A nanobody against a DUF3006 protein from Oceanobacillus iheyensis

The binder, a nanobody, covers a patch of β-strands and a neighbouring helical turn on the DUF3006 domain-containing protein of Oceanobacillus iheyensis. The surface offers exposed backbone and hydrophobic side chains, with charged residues alongside. All structures and binding effects described here are calculated, and none is measured.

Target sequence: MKGIIDRFEKDFAVILVEEQQKEYVLQKSNLPTGCTINSVVQIDERNGQLHVTLDYQQKKQLQDKATALRKALLNKKNPSKLKRKK

Starting nanobody: QVQLVESGGGSVQAGGSLRLSCAASGSSFKDYIMAWFRQAPGKGREGVAVIALRGKYGDAVKGRFTISQDNAKNTLYLQMNSLKPEDTAMYYCAASGGLILRDRLLAPEQYQYWGQGTQVTVSS

The predicted pose of the binder on its target:
């Protein structure tokens, strides 16, 4: 389940889950290092235990788009070189 | 897995005070959201207090009960003042290691771990 950190209050974090249109509370100690307000987190709950990770997938998608665009521009500029590498 | 044991229950006259304790073993309270619930005979479990955000209390106990926590001792407390006969119930300590809905902090289905309870009896 994906959530966005909305705020911190004392030892707790409030997380928005847009898929459910709900706010959740959890202990800050259950968050991975590097969480800040607006961080995107992946949340898995199993047998009453909480596993929370930072979601880097948006960063990877932007990196993949940039890589694809760079490859397309190189193909226009040096088409025989790019053909050989396919 | 956390194990919870309540203590401090007993009989008191109306207007009196009691302090309940909940000791945890197996895990640290710092990883859980802790709460007190109560159940009177023939009724469902009712949320009394939760130690989350700034603390939340059931309407029936606001201003009379105070929840607190000592993480170093792994102990949750409920200070109960100005007790009334309607406070007579089995009192339970509860813990959640998962996500809790912000608008249901006092709902028993949000909590996975429960103590055996301690009886509080308030006589007129």
């Amino acid at each position: 389940m994906k959530g966005i950190i909305d705020r911190f209050e004392k030892d707790f974090a409030v997380i928005l889950v847009e898929e459910q249109q709900k706010e959740y509370v959890l202990q800050k100690s259950n968050l991975p290092t590097g969480c800040t307000i607006n961080s995107v987190v992946q949340i898995d709950e199993r047998n009453g235990q909480l596993h929370v990770t930072l979601d880097y997938q948006q960063k990877k998608q932007l990196q993949d788009k940039a890589t694809a665009l760079r490859k397309a521009l190189l193909n226009k500029k040096n088409p025989s070189k790019l053909k050989r590498k396919k | 897995q956390v194990q919870l044991v309540e203590s401090g229950g007993g009989s008191v006259q109306a207007g009196g005070s009691l302090r309940l304790s909940c000791a945890a073993s197996g895990s640290s309270f710092k990883d859980y959201i802790m709460a007190w619930f109560r159940q009177a005979p023939g009724k469902g479990r009712e949320g009394v207090a939760v130690i989350a955000l700034r603390g939340k209390y059931g309407d029936a106990v606001k201003g009379r009960f105070t929840i607190s926590q000592d993480n170093a001792k792994n102990t949750l407390y409920l200070q109960m003042n100005s007790l009334k006969p309607e406070d007579t119930a089995m009192y339970y300590c509860a813990a959640s290691g998962g996500l809790i809905l912000r608008d249901r902090l006092l709902a028993p289905e949000q909590y996975q771990y429960w103590g055996q309870g301690t009886q509080v009896t308030v006589s007129s």

Residues are numbered sequentially along each chain, with no antibody numbering scheme. At the start, the binder's CDR3 runs along target E23 to V25, CDR2 rests on target E9, F12 and V25, and CDR1 reaches target Q27 and S29. All mutations are in the binder. Each mutant is built on and compared with the baseline, the best design so far.

1. Q: What does L101V/R102M/L105K do in CDR3? A: Computed binding goes down. M102 keeps the backbone hydrogen bond to target E23 but cannot form arginine's salt bridge with it. V101 no longer reaches target K22, K105 leaves target V25, and CDR2 loses some packing. The blame cannot be assigned to one mutation.

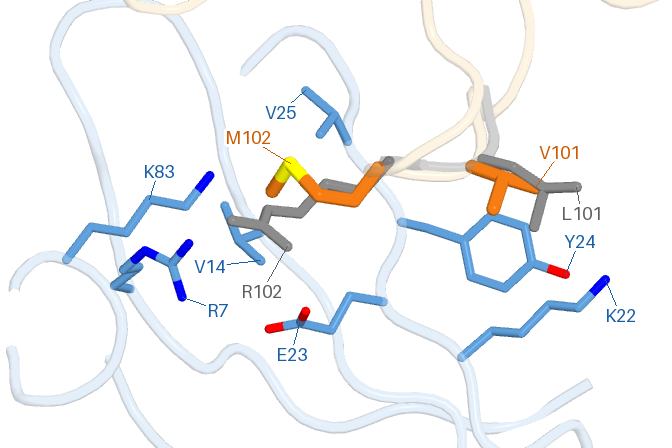
R102M and L101V near target K22 to V25, with the old binder overlaid on the new pose; old side chains are gray, new ones orange and target residues blue. The close-ups each come from a single predicted structure, whose polar contacts are dashed; some don't hold up in repeat predictions, and the text doesn't count them.

2. Q: How does A52G/G98M/I100Y fare? A: It ranks worse. M98 and Y100 find new packing, both touching target Y24, but G52 nearly loses target F12. The backbone bond to target V25 passes from binder position 100 to L99, which leaves target Y24 and L26. This suggests that the larger side chains push CDR3 out of register.

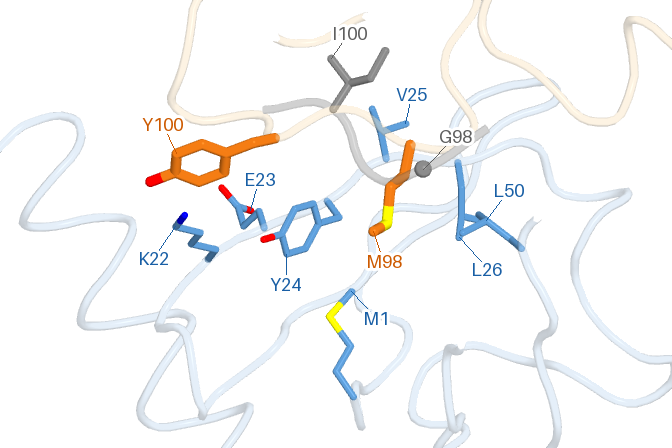
G98M and I100Y near target M1, K22, Y24 and L50, with the old binder overlaid on the new pose.

3. Q: What follows from L99R? A: It is expected to reduce affinity. Leucine sits among target Y24, L26, I43 and L50. Arginine keeps only Y24 of these, touches target M1 and forms a salt bridge with target E45. An exposed ion pair apparently fails to repay the lost hydrophobic contact.

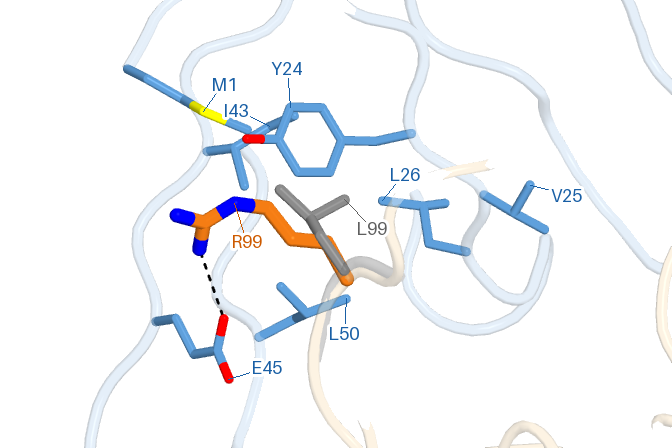
L99R with target M1, Y24, L26, I43, E45 and L50.

4. Q: What is the effect of Y113L? A: It is predicted to be neutral. Neither side chain at this CDR3 position makes lasting contact with the target, and the baseline stays.

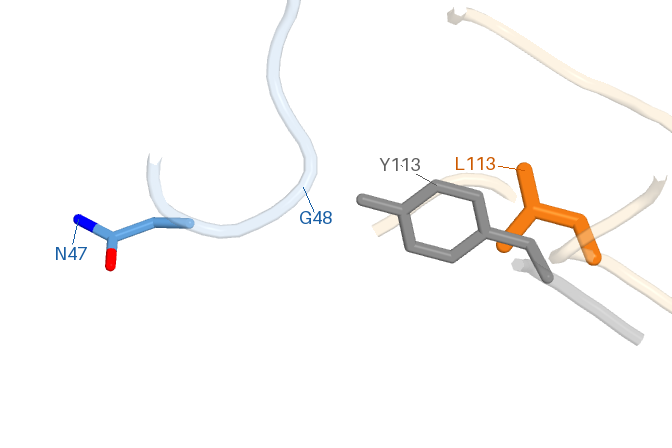
Y113L near target N47 and G48.

5. Q: How does Y32G/L101I/L105F compare? A: Computed binding drops sharply. G32 retains the backbone bond to target Q27, and I101 still lies against target K22 and Y24, while F105 loses target V25. These contacts hardly explain so large a drop. Replacing tyrosine with flexible glycine may loosen CDR1, but that mutation is not tested alone.

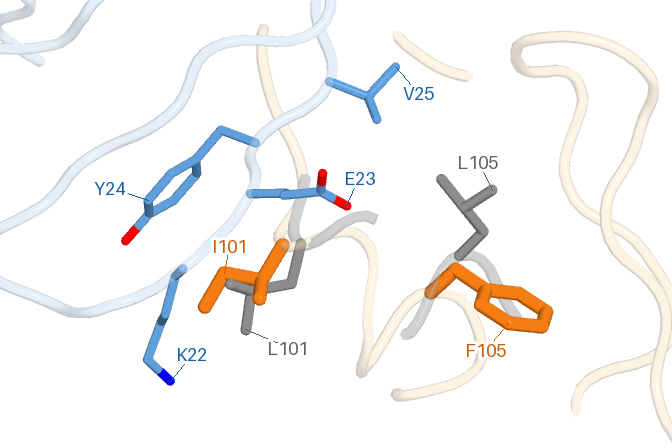
L101I and L105F near target K22 to V25.

6. Q: What happens with L53F/L101K/R102I? A: The mutant ranks worse. F53 and I102 both add contact with target V14, but the salt bridge to target E23 disappears, K101 loses target K22, and binder L105 slips off target V25. As in mutant 1, a hydrophobic residue at 102 accompanies a decline, though again with other mutations.

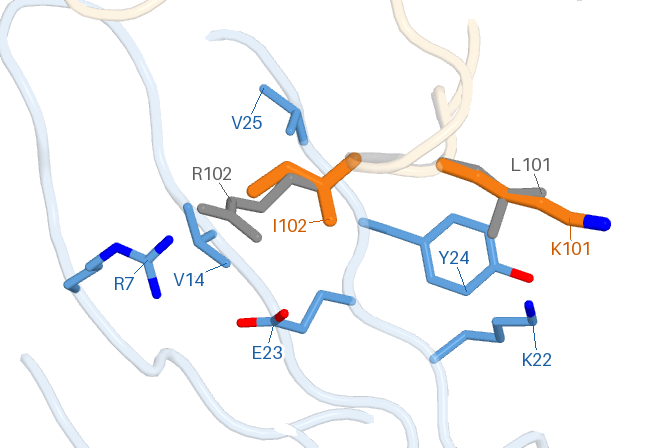
R102I and L101K with target V14 and K22 to V25.

7. Q: And R102G on its own? A: It is predicted to be deleterious. The backbone bond to target E23 survives, but the salt bridge and the packing against target E23 and V25 go, as does binder D31's bond to target S29. Binder D103 gains a salt bridge with target K22. Arginine therefore seems worth keeping despite the nearby positive charge of target R7.

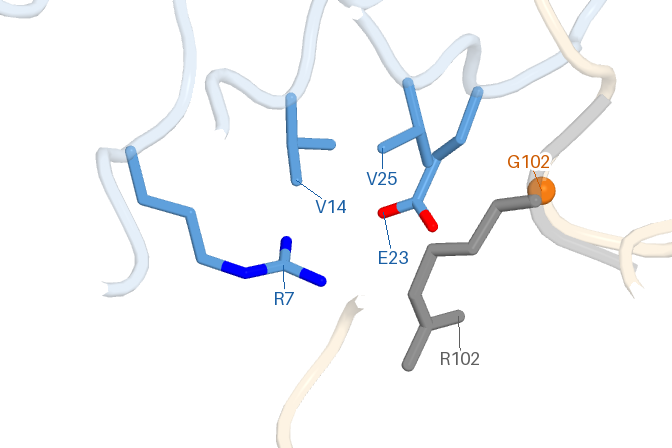
R102G with target R7, V14, E23 and V25.

8. Q: What does L53V do in CDR2? A: Computed binding goes down. Valine still touches target E9 and V25, and binder R102 gains target V14, so the contacts give no clear reason. The shorter, branched side chain may fill the space less well.

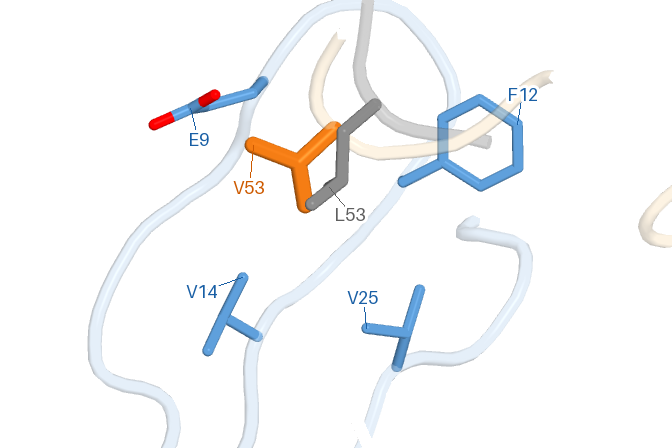
L53V with target E9, F12, V14 and V25.

9. Q: How does D31I/G98A/L101Y perform? A: It is expected to reduce affinity. I31 trades aspartate's hydrogen bond to target S29 for a backbone bond to target N30. A98 only grazes the target, and Y101 keeps leucine's partners, target K22 and Y24. No single cause stands out.

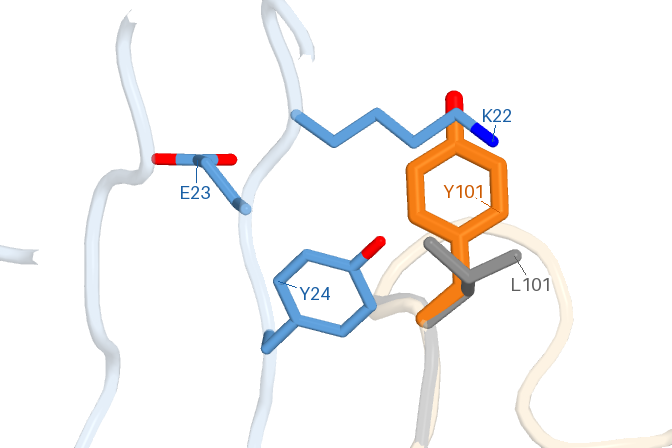
L101Y beside target K22, E23 and Y24, with the old binder overlaid on the new pose.

10. Q: What comes of I51F/L53H/G98N? A: It ranks worse. H53 exchanges target E9 and V25 for target K10, and binder L105 also leaves V25. Neither F51 nor N98 makes firm contact. Uncovering the hydrophobic V25 is a plausible cost.

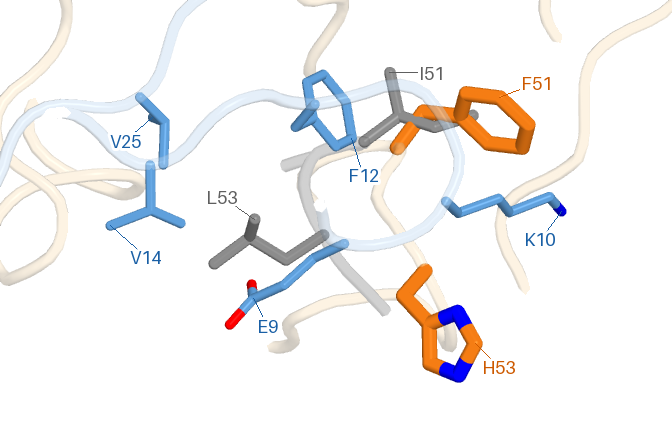
L53H and I51F near target E9, K10, F12 and V25.

11. Q: What about I33T/G97Q/G98R? A: Computed binding is about unchanged, so the baseline stays. Q97 hydrogen-bonds to target N30, R98 forms a salt bridge with target E45, and binder Q112 bonds to the backbone of target G48. T33 keeps target F12 but loses target V25 and L26. The polar gains may simply offset the lost packing.

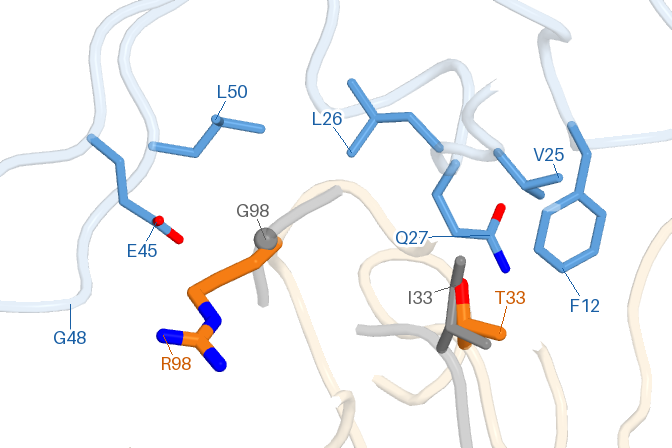
I33T and G98R with target F12, V25, L26 and E45.

12. Q: What does L99A do? A: It is expected to enhance affinity and becomes the baseline. Alanine gives up target I43 and the packing against target L50, keeps target Y24 and L26, and gains a backbone-to-backbone bond with L50. Binder G97 now bonds through its backbone to target N30 and Q49, and binder L53 reaches target F12, although binder I33 and L105 lose some packing. A small hydrophobic side chain probably lets the loop settle closer, which neither leucine nor arginine would allow.

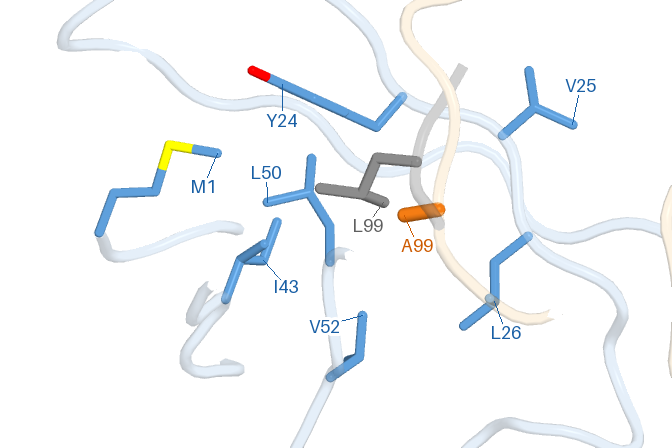
L99A with target Y24, L26, I43 and L50.

13. Q: How does L101P fare on the L99A baseline? A: It is predicted to be neutral and is not kept. Proline holds target Y24 but loses target K22, suggesting that the K22 contact is dispensable. Binder L105 regains target V25, while binder G97 loses its bond to target Q49.

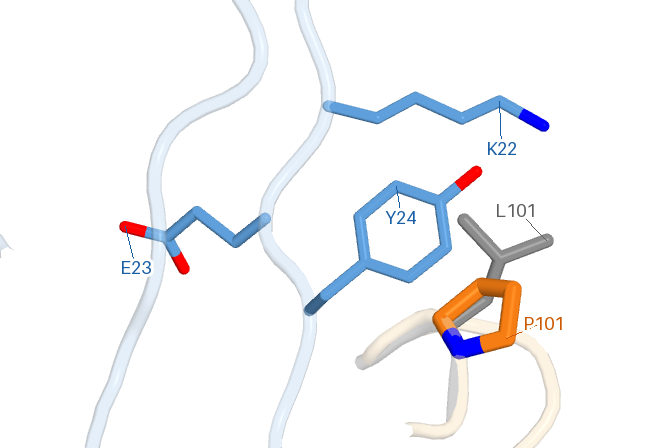
L101P beside target K22, E23 and Y24.

14. Q: What happens with K30S/G55N/L101P? A: Computed binding goes up, and all three mutations join L99A in the baseline. S30 keeps the backbone bond to target S29 but drops the one to target Q27. N55 stays clear of the target, P101 rests on target Y24, and binder L53 gains target V14. Since L101P alone is neutral, the gain presumably involves one or both of the other mutations, but the contacts do not show how.

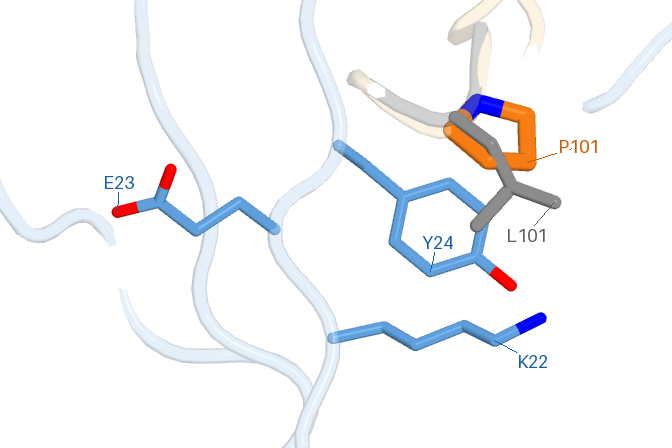
L101P with target K22, E23 and Y24.

15. Q: What is the effect of Y113S? A: The mutant ranks about the same and is set aside. Tyrosine only brushes target Q49, and serine makes no lasting contact. As with Y113L, the position seems peripheral.

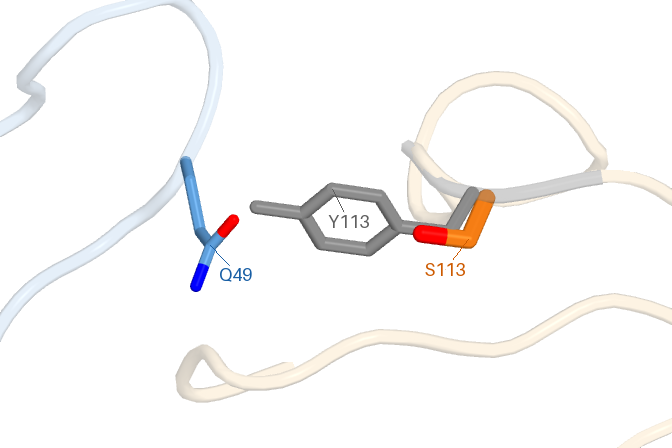
Y113S near target Q49.

16. Q: How does D31Y compare? A: Predicted affinity holds level, and D31 stays. Tyrosine lies against target S29 where aspartate hydrogen-bonds to it, and the backbone bond to target N30 persists. Either way of meeting S29 appears acceptable.

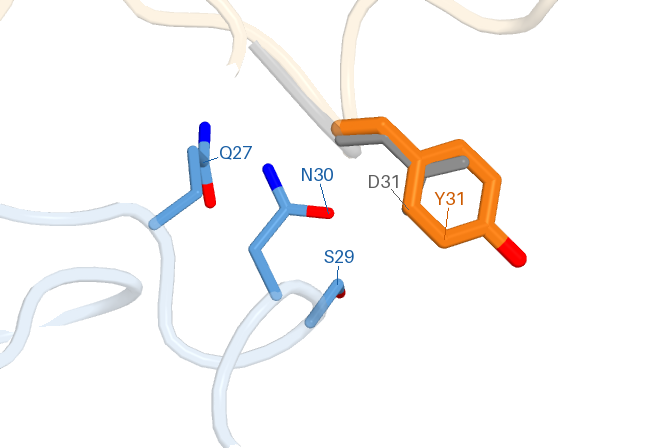
D31Y with target Q27, S29 and N30.

17. Q: What follows from S30D/A99I/I100A? A: It is predicted to be strongly deleterious. D30 and A100 keep their backbone bonds to target S29 and V25. I99 packs against target I43 and L50 but loses the backbone bond to L50, and the bonds from binder G97 to target Q49 and binder Q112 to target G48 also vanish. This fits the idea that bulk at 99 holds the loop away, though the other mutations may contribute.

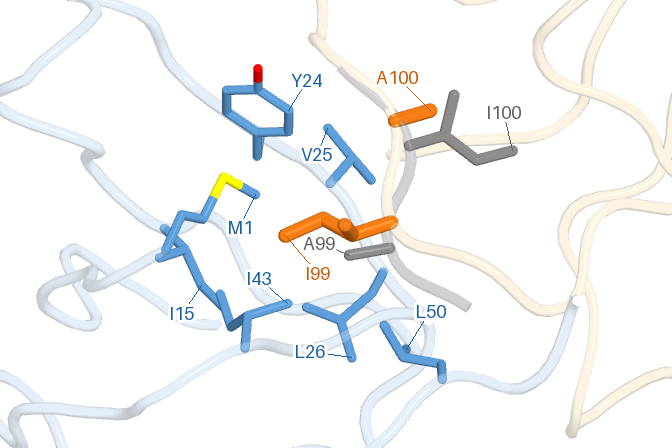
A99I and I100A with target Y24, V25, L26, I43 and L50.

18. Q: What does A52R/A99L/Y113S do? A: It ranks far worse. L99 packs more widely, reaching target I43 and V52, but forfeits the backbone bond to target L50. R52 still touches target F12, yet binder L53 shifts from target F12, V14 and V25 toward target K10, perhaps crowded by the arginine. Y113S alone is neutral, so the other two mutations are the likely causes.

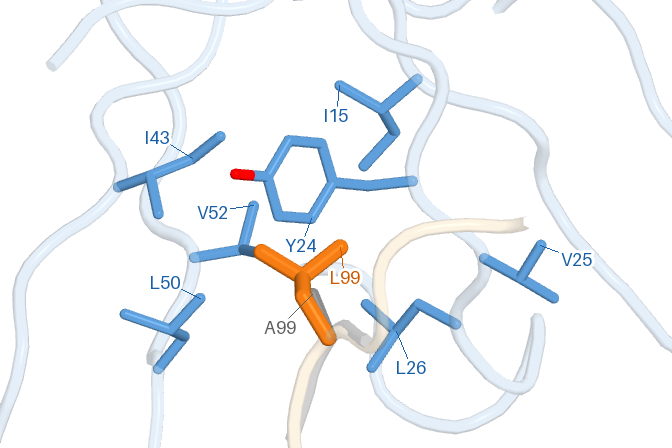
A99L with target Y24, L26, I43, L50 and V52.

The best design is mutant 14, carrying K30S/G55N/L99A/L101P. It ranks far better than the start, and its interface is predicted with confidence.

Final nanobody: QVQLVESGGGSVQAGGSLRLSCAASGSSFSDYIMAWFRQAPGKGREGVAVIALRNKYGDAVKGRFTISQDNAKNTLYLQMNSLKPEDTAMYYCAASGGAIPRDRLLAPEQYQYWGQGTQVTVSS

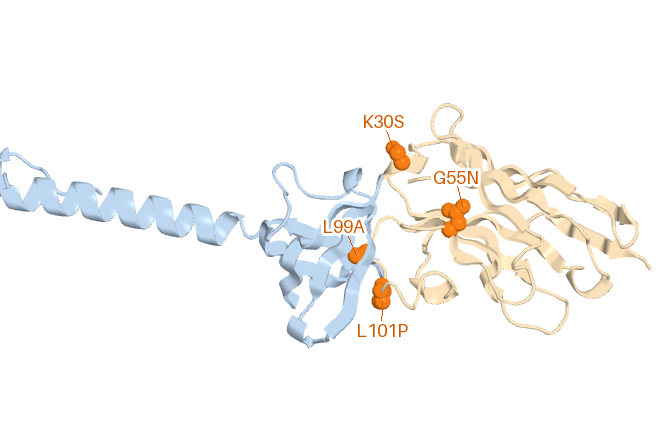
The final complex, with the target pale blue, the binder pale orange and the side chains that differ from the start as orange spheres.

The predictions favor a binder that meets this target backbone to backbone, with CDR3 positions 99, 100 and 102 bonding to target L50, V25 and E23. Binder G97 and CDR1 positions 30 to 32 add backbone bonds around target Q27, S29, N30 and Q49. Among side chains, they favor a small hydrophobic alanine at 99, against target Y24 and L26, and arginine at 102 for the salt bridge with target E23. Leucine at 53 covers target E9, F12, V14 and V25, with alanine at 52 beside it and I33 and L105 also on V25. Binder positions 31, 101 and 113 tolerate some change.

The predictions disfavor bulk or charge at 99, removing the arginine at 102 and shortening 53 to valine. Replacing binder Y32, A52 or I100 also looks risky, though the evidence comes only from combined mutations. Extra packing is best avoided where it costs the backbone pairing.